The target is a secreted protein, possibly a single domain of it.

Target sequence: MRKIAKASLVALSAGVLALTQVGSAQAAPYWNKTVKCRQKDWDGRNIPTRTGNSELGWNHFSGRHNIRTCRIVNAPLNGKPDKNDGRGGLEYWGYAFDGKHRTVQIVVKAQVTRRTQDKRYDAGKGRMIGVITAFCKGMTKCPNWMNQSTATFMP

Starting minibinder sequence: MNKNAKYEAKLLDYIKIKVGGKDFKVKVWQMRDRKTGKIFYLAAIADFDDPDLNKDPSKPYTYEEVIEKLRKYLLEKI

Predicted complex (target, then binder):
């Protein structure tokens, strides 16, 4: 019953997957660092929303969540963080109201360090990554009325 | 220059309220109807997905009334 081949196969497969993941993390994917939106929070952080790419920033969330105005992103940021993961990940909550529709909660997640936690993205010396994503709580797309000038936002 | 927004909102405070021996973090906004100048208050509970807000501006609550509604809601939930 020499089960050597079985144990060797499992260890090799695990090792190969781990090496593949590490190798992928070495490449710095392109992302557009241009600032699309900017908001100072109540702790004095000047938080950018960068154009980004498919994984973070404006291009990550605006189409998939129907967010077409900086006002939706900036409103939650105009306050204190509601969650802090202790590794530079901050979460900010805000609300949208127009007196006609149900109030909608907005969630904004930001990384306020130079690099993302997985280190795939680097904003450069003295800069922060900024907003990773934004969405309306409990729904895939933010309602169209939130993009209108008639909406009121509450940090 | 948001001339079309019906309301202005001002975050007054992040406050902590104790209900049933537990602390809850609460945001409170002063709302102002820009056309009439009428003042009312909304609040949200940071620990719940569906905050207990006064969503009908035709029935505006005072600050104390919003806090009282919030306390009653939390007592029922816990």
């Amino acid at each position: 019953m020499r089960k050597i081949a079985k144990a060797s196969l499992v260890a090799l497969s695990a090792g190969v997957l781990a090496l593949t993941q590490v190798g992928s993390a070495q490449a710095a994917p392109y992302w557009n660092k241009t600032v699309k939106c900017r908001q100072k929070d109540w702790d004095g952080r000047n938080i950018p929303t960068r154009t980004g790419n498919s994984e973070l920033g404006w291009n990550h969330f605006s189409g998939r969540h129907n967010i077409r105005t900086c006002r939706i992103v900036n409103a939650p940021l105009n306050g204190k963080p509601d969650k802090n993961d202790g590794r530079g990940g901050l979460e900010y909550w805000g609300y949208a109201f127009d007196g006609k529709h149900r109030t909608v909660q907005i969630v904004v997640k930001a990384q306020v360090t130079r690099r993302t936690q997985d280190k795939r993205y680097d904003a450069g010396k003295g800069r922060m990554i900024g907003v990773i994503t934004a969405f309306c709580k409990g729904m895939t797309k933010c309602p169209n009325w939130m993009n209108q000038s008639t909406a009121t936002f509450m940090p | 220059m948001n001339k079309n927004a019906k309301y202005e909102a001002k975050l007054l405070d992040y406050i902590k309220i104790k209900v049933g021996g537990k602390d809850f973090k609460v945001k409170v906004w002063q709302m102002r109807d820009r056309k009439t100048g009428k003042i009312f208050y909304l609040a949200a509970i940071a620990d719940f997905d569906d905050p207990d807000l006064n969503k009908d501006p035709s029935k505006p609550y005072t600050y104390e009334e919003v806090i009282e509604k919030l306390r009653k809601y939390l007592l029922e939930k816990i």

All structures and binding effects described here come from computation rather than measurement.

The first trial, L42M in the binder's third strand, scores above the starting design and becomes the incumbent. Leucine and methionine both rest against target F97 and M154. The partners are unchanged, but the unbranched, flexible methionine may fit this hydrophobic surface more easily.

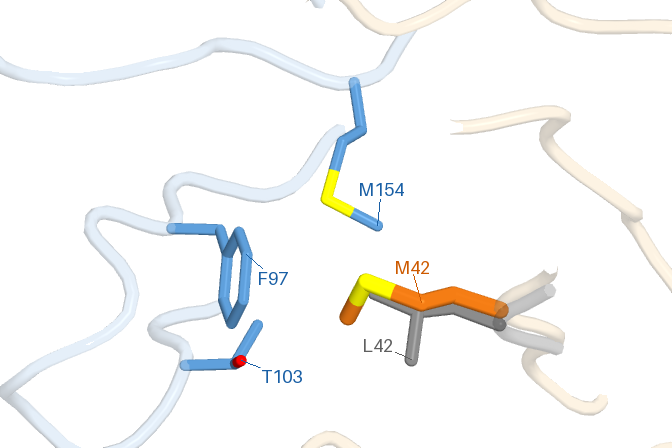
L42M with target F97, T103 and M154, with the old side chain in gray, the new one in orange and target residues in blue. In every panel, a dashed line is a polar contact in that particular model; the text follows the consensus of the predictions, so the two can differ.

W29Y, in the second strand, scores level with the incumbent and is not kept. Like tryptophan, tyrosine lies against target M154 and P155 and hydrogen-bonds to the P155 backbone. The smaller ring gives up target Y95, and binder A5 loses its backbone bond to target S149, at no apparent net cost.

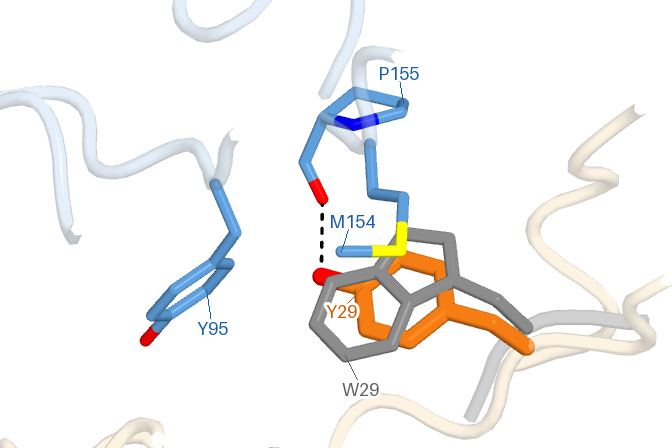
W29Y with target Y95, M154 and P155.

With L11F, in the first strand, the design is expected to be a stronger binder, and the change is carried forward. Both side chains meet target W42, but an aromatic ring plausibly suits that broad indole better. Elsewhere, binder D52 gains a salt bridge with target R102, while binder Y14 loses its contacts with target W42 and K80.

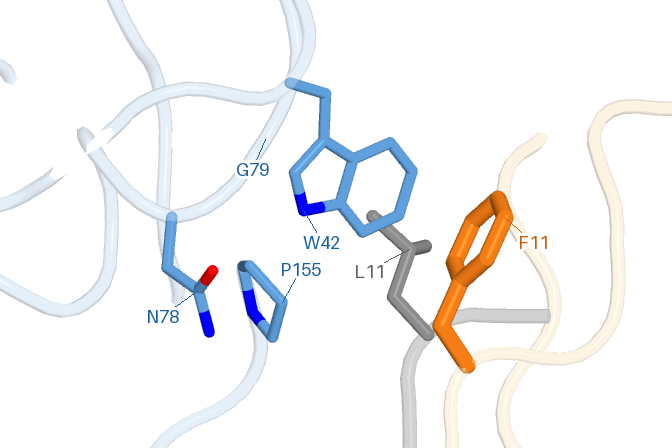
L11F with target W42, N78, G79 and P155.

The loop change P51R makes no appreciable difference to the score and is set aside. Proline only grazes target T103, V104 and Q105, and arginine only grazes Q105 and K137, finding no partner for its charge. Binder K55 comes against target R102, without evident benefit.

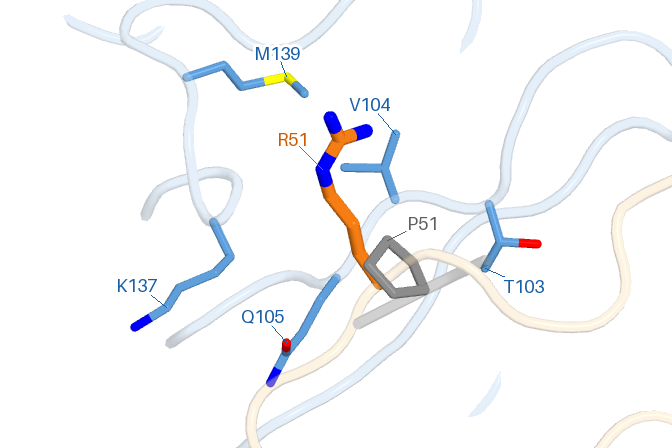
P51R with target T103, V104, Q105, K137 and M139.

W29Y+P60R is superior by the score, and both changes enter the incumbent. Tyrosine 29 keeps target M154, gives up Y95 and makes a hydrogen bond to the P155 backbone that tryptophan lacks in the preceding design. In the binder's loop, P60 has no lasting target contact, whereas R60 brushes target F97 and G99. Binder P57 leaves F97, and binder K55 meets target R102. W29Y alone was neutral, but that was before L11F, and P60R is not tested alone, so neither can take the credit.

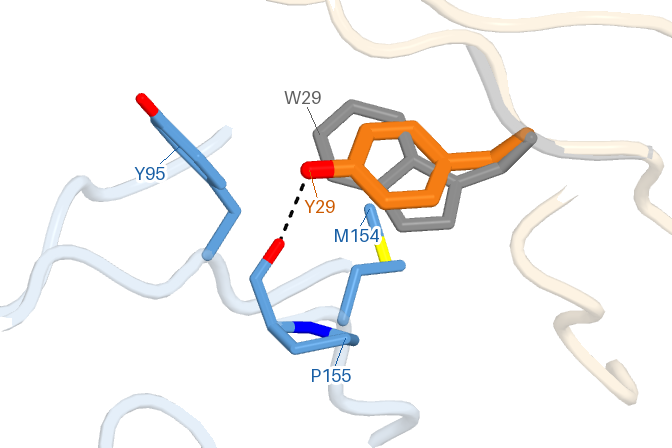
W29Y with target Y95, M154 and P155.

Y7F, in the first strand, ties with the incumbent and is not adopted. Either ring lies against target F97, D98, G99 and T152, and the binder backbone keeps its hydrogen bond to T152. The tyrosine hydroxyl therefore appears dispensable.

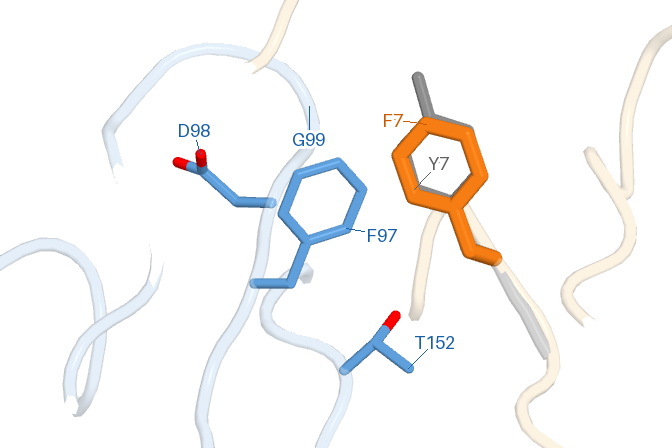
Y7F with target F97, D98, G99 and T152.

The score is likewise unmoved by L74I, in the binder's helix, so leucine stays. Neither isomer is in sustained contact with the target, and the altered branching seems to be tolerated.

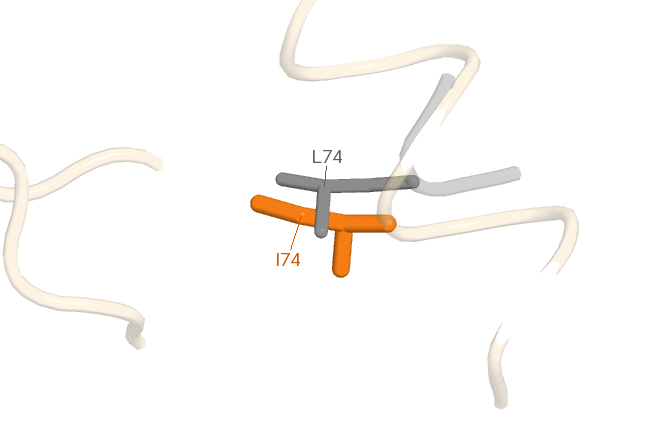
L74I, with no target residue close enough to be drawn.

K6A, in the loop before the first strand, scores about the same as the incumbent and is not retained. Lysine and alanine each only skim target T150, and binder A5 loses its backbone bond to target S149. The length and positive charge of lysine seem to contribute little.

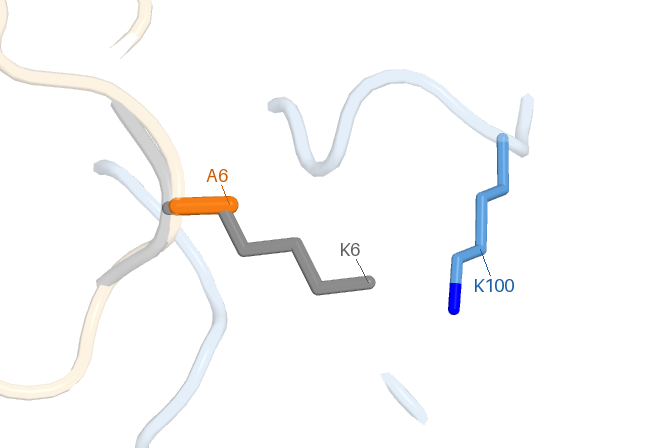
K6A with target K100.

K6D, at the same position, is expected to be a much weaker binder and is discarded. The light contact with target T150 disappears, the binder shifts its pose, and the bond between binder A5 and target S149 is lost. Alanine also removes both that bond and the positive charge without penalty, which suggests that aspartate itself, perhaps through its negative charge, is poorly tolerated here.

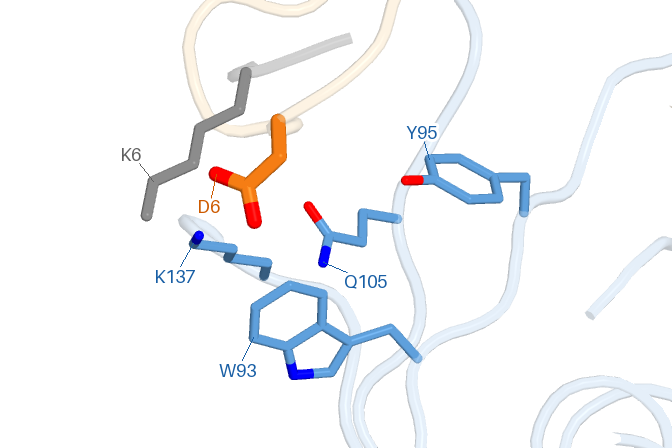
K6D with target W93, Y95, Q105 and K137, the old binder laid onto the new pose.

F11I+P57W scores far below the incumbent, and neither change is kept. Isoleucine 11 still meets target W42 and adds P155, while binder Y14 regains target K80. In the binder's loop, P57 nestles against target G99, K100 and H101, whereas tryptophan makes only glancing contact with F97 and T103. Losing the ring at 11 and losing the compact proline at 57 could each be costly, and this trial cannot separate them.

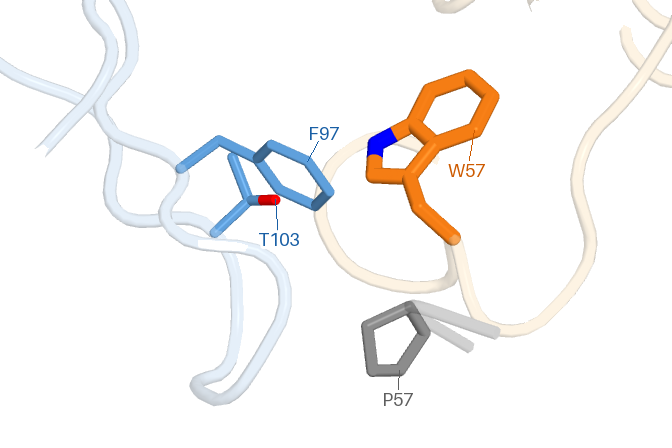
P57W with target F97 and T103, the old binder laid onto the new pose.

K6H is neither superior nor inferior by the score, and lysine remains. Histidine settles against target T150, which lysine only brushes, but the fuller contact brings no predicted advantage.

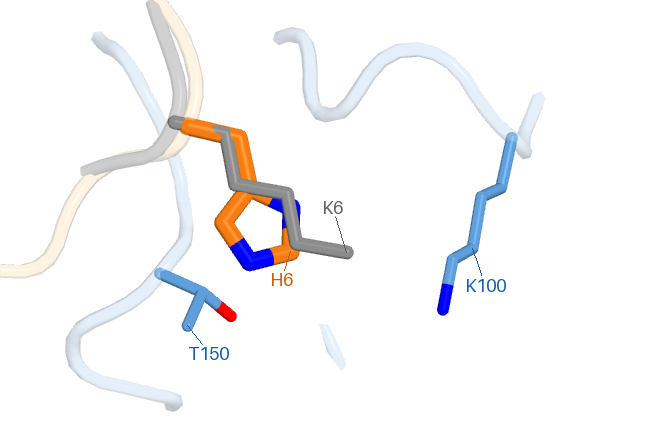
K6H with target K100 and T150.

V66L, in the binder's helix, scores above the incumbent and replaces it. Neither residue has a persistent target contact, so the contacts do not explain the gain. Leucine favors helices more than the β-branched valine does, and it may steady the binder's own fold.

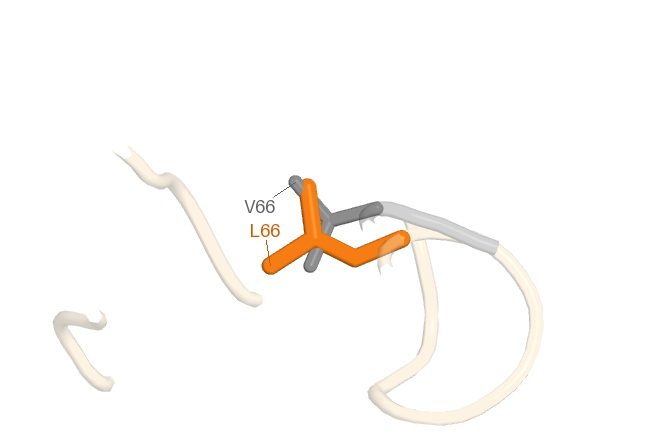
V66L, with no target residue close enough to be drawn.

The loop change N54A is inferior by the score and is dropped. N54 rests against target T103 and shares a backbone hydrogen bond with it, while alanine retains a hydrogen bond but not the packing. Binder P51 and K6 also lose backbone bonds to target R102 and T150, respectively. New contacts of binder M42, D49 and P57 with target M154, W93 and R102, in that order, do not compensate. Asparagine may help hold this loop in place.

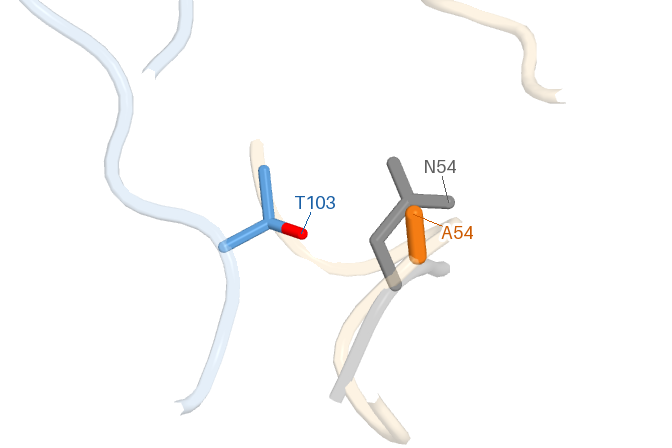
N54A with target T103.

With Y7N, the design is expected to be a weaker binder, so tyrosine is retained. Asparagine preserves the contacts with target F97 and T152, including the backbone bond, but no longer reaches D98 or G99. Binder P57 also leaves G99, although binder K6 gains packing against target T150. Since phenylalanine is tolerated at position 7, the aromatic ring is probably what this patch requires.

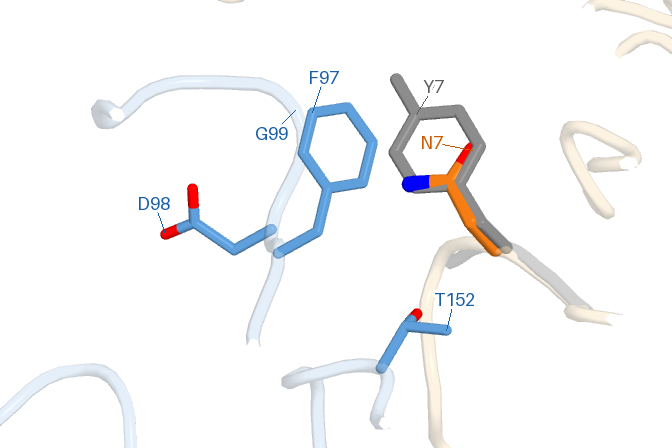
Y7N with target F97, D98, G99 and T152.

F11L, a return to the starting residue, scores below the incumbent and is rejected. Leucine touches target P155 as well as W42, binder Y14 recovers W42 and a hydrogen bond to the target K80 backbone, and binder N2 bonds to the target A151 backbone. These added contacts still leave the design behind. Together with the gain from L11F, this suggests that an aromatic partner for W42 is worth more than they are.

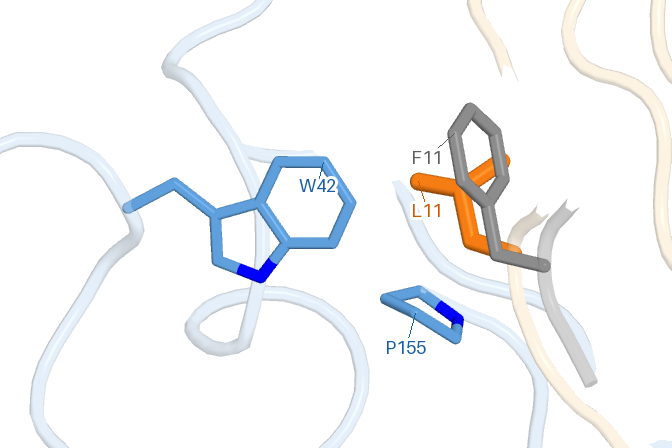
F11L with target W42 and P155.

P57F is inferior by the score, and proline stays. The fit against target G99, K100 and H101 is lost, and phenylalanine finds no stable replacement. Binder P51 and N54 lose their backbone bonds to target R102 and T103, and binder K55 approaches the like charge of R102. Proline's rigidity probably shapes the whole loop, an interpretation that also fits the earlier result with the pair containing P57W.

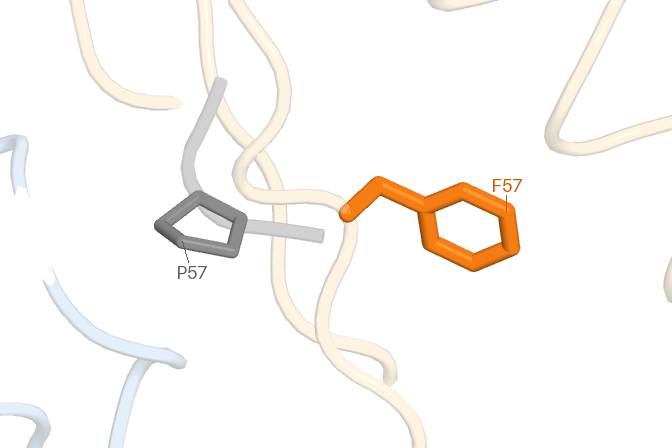
P57F, with the old binder laid onto the new pose and no target residue close enough to be drawn.

Y14W, in the first strand, is expected to be a weaker binder and is not carried forward. Tyrosine lightly touches target W42 and K80, whereas tryptophan grazes D82 instead. More distant contacts disappear: binder M31 leaves target F97, and target R102 loses both its hydrogen bond with the binder P51 backbone and its salt bridge with binder D52. The larger ring may disturb how the binder sits as a whole.

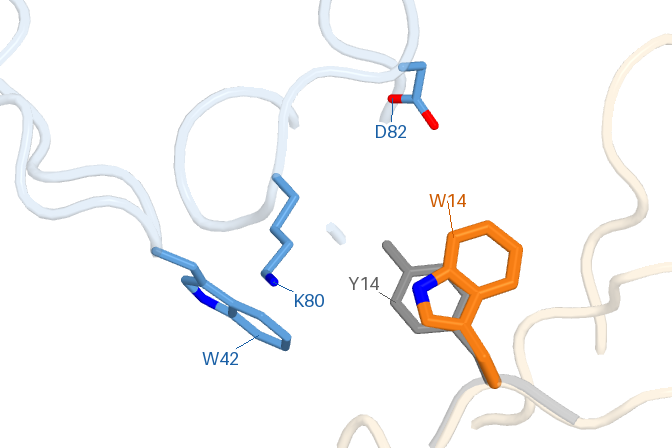
Y14W with target W42, K80 and D82.

The best design overall carries L11F+W29Y+L42M+P60R+V66L. It scores far above the starting design, and its interface is predicted with confidence.

Final minibinder sequence: MNKNAKYEAKFLDYIKIKVGGKDFKVKVYQMRDRKTGKIFYMAAIADFDDPDLNKDPSKRYTYEELIEKLRKYLLEKI

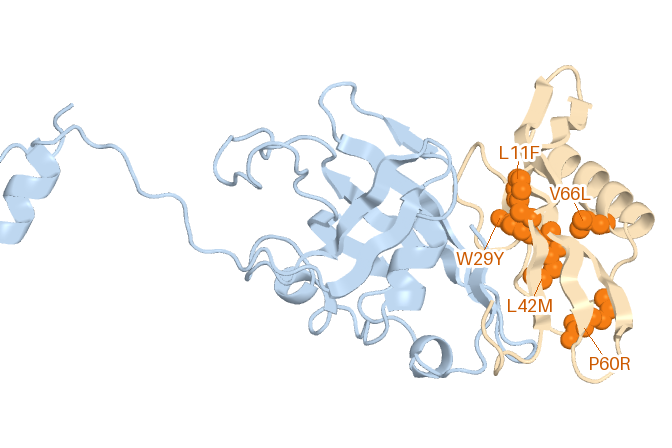
The whole final complex, with the target in pale blue, the binder in pale orange and the side chains that differ from the start as orange spheres.

Against this target, the predictions favor a binder whose strands cover target F97 and M154 with hydrophobic side chains, here A9, Y29, M31, F40 and M42, with binder A44 against target Y95. Position 7 calls for an aromatic ring, tyrosine or phenylalanine, across target F97, D98, G99 and T152, and position 11 for phenylalanine against target W42. Around this core, binder N2, A5, K6 and Y7 hydrogen-bond to the target's S149, T150 and T152, and binder Y29 to its P155, while binder K27 and D52 form salt bridges with target D82 and R102.

In the binder's loop, the predictions favor asparagine at 54 against target T103 and proline at 57 against target G99, K100 and H101. Leucine is preferred to valine at 66, away from the interface. The residues to avoid are aspartate at 6, asparagine at 7, leucine and possibly isoleucine at 11, tryptophan at 14, alanine at 54 and large aromatics at 57.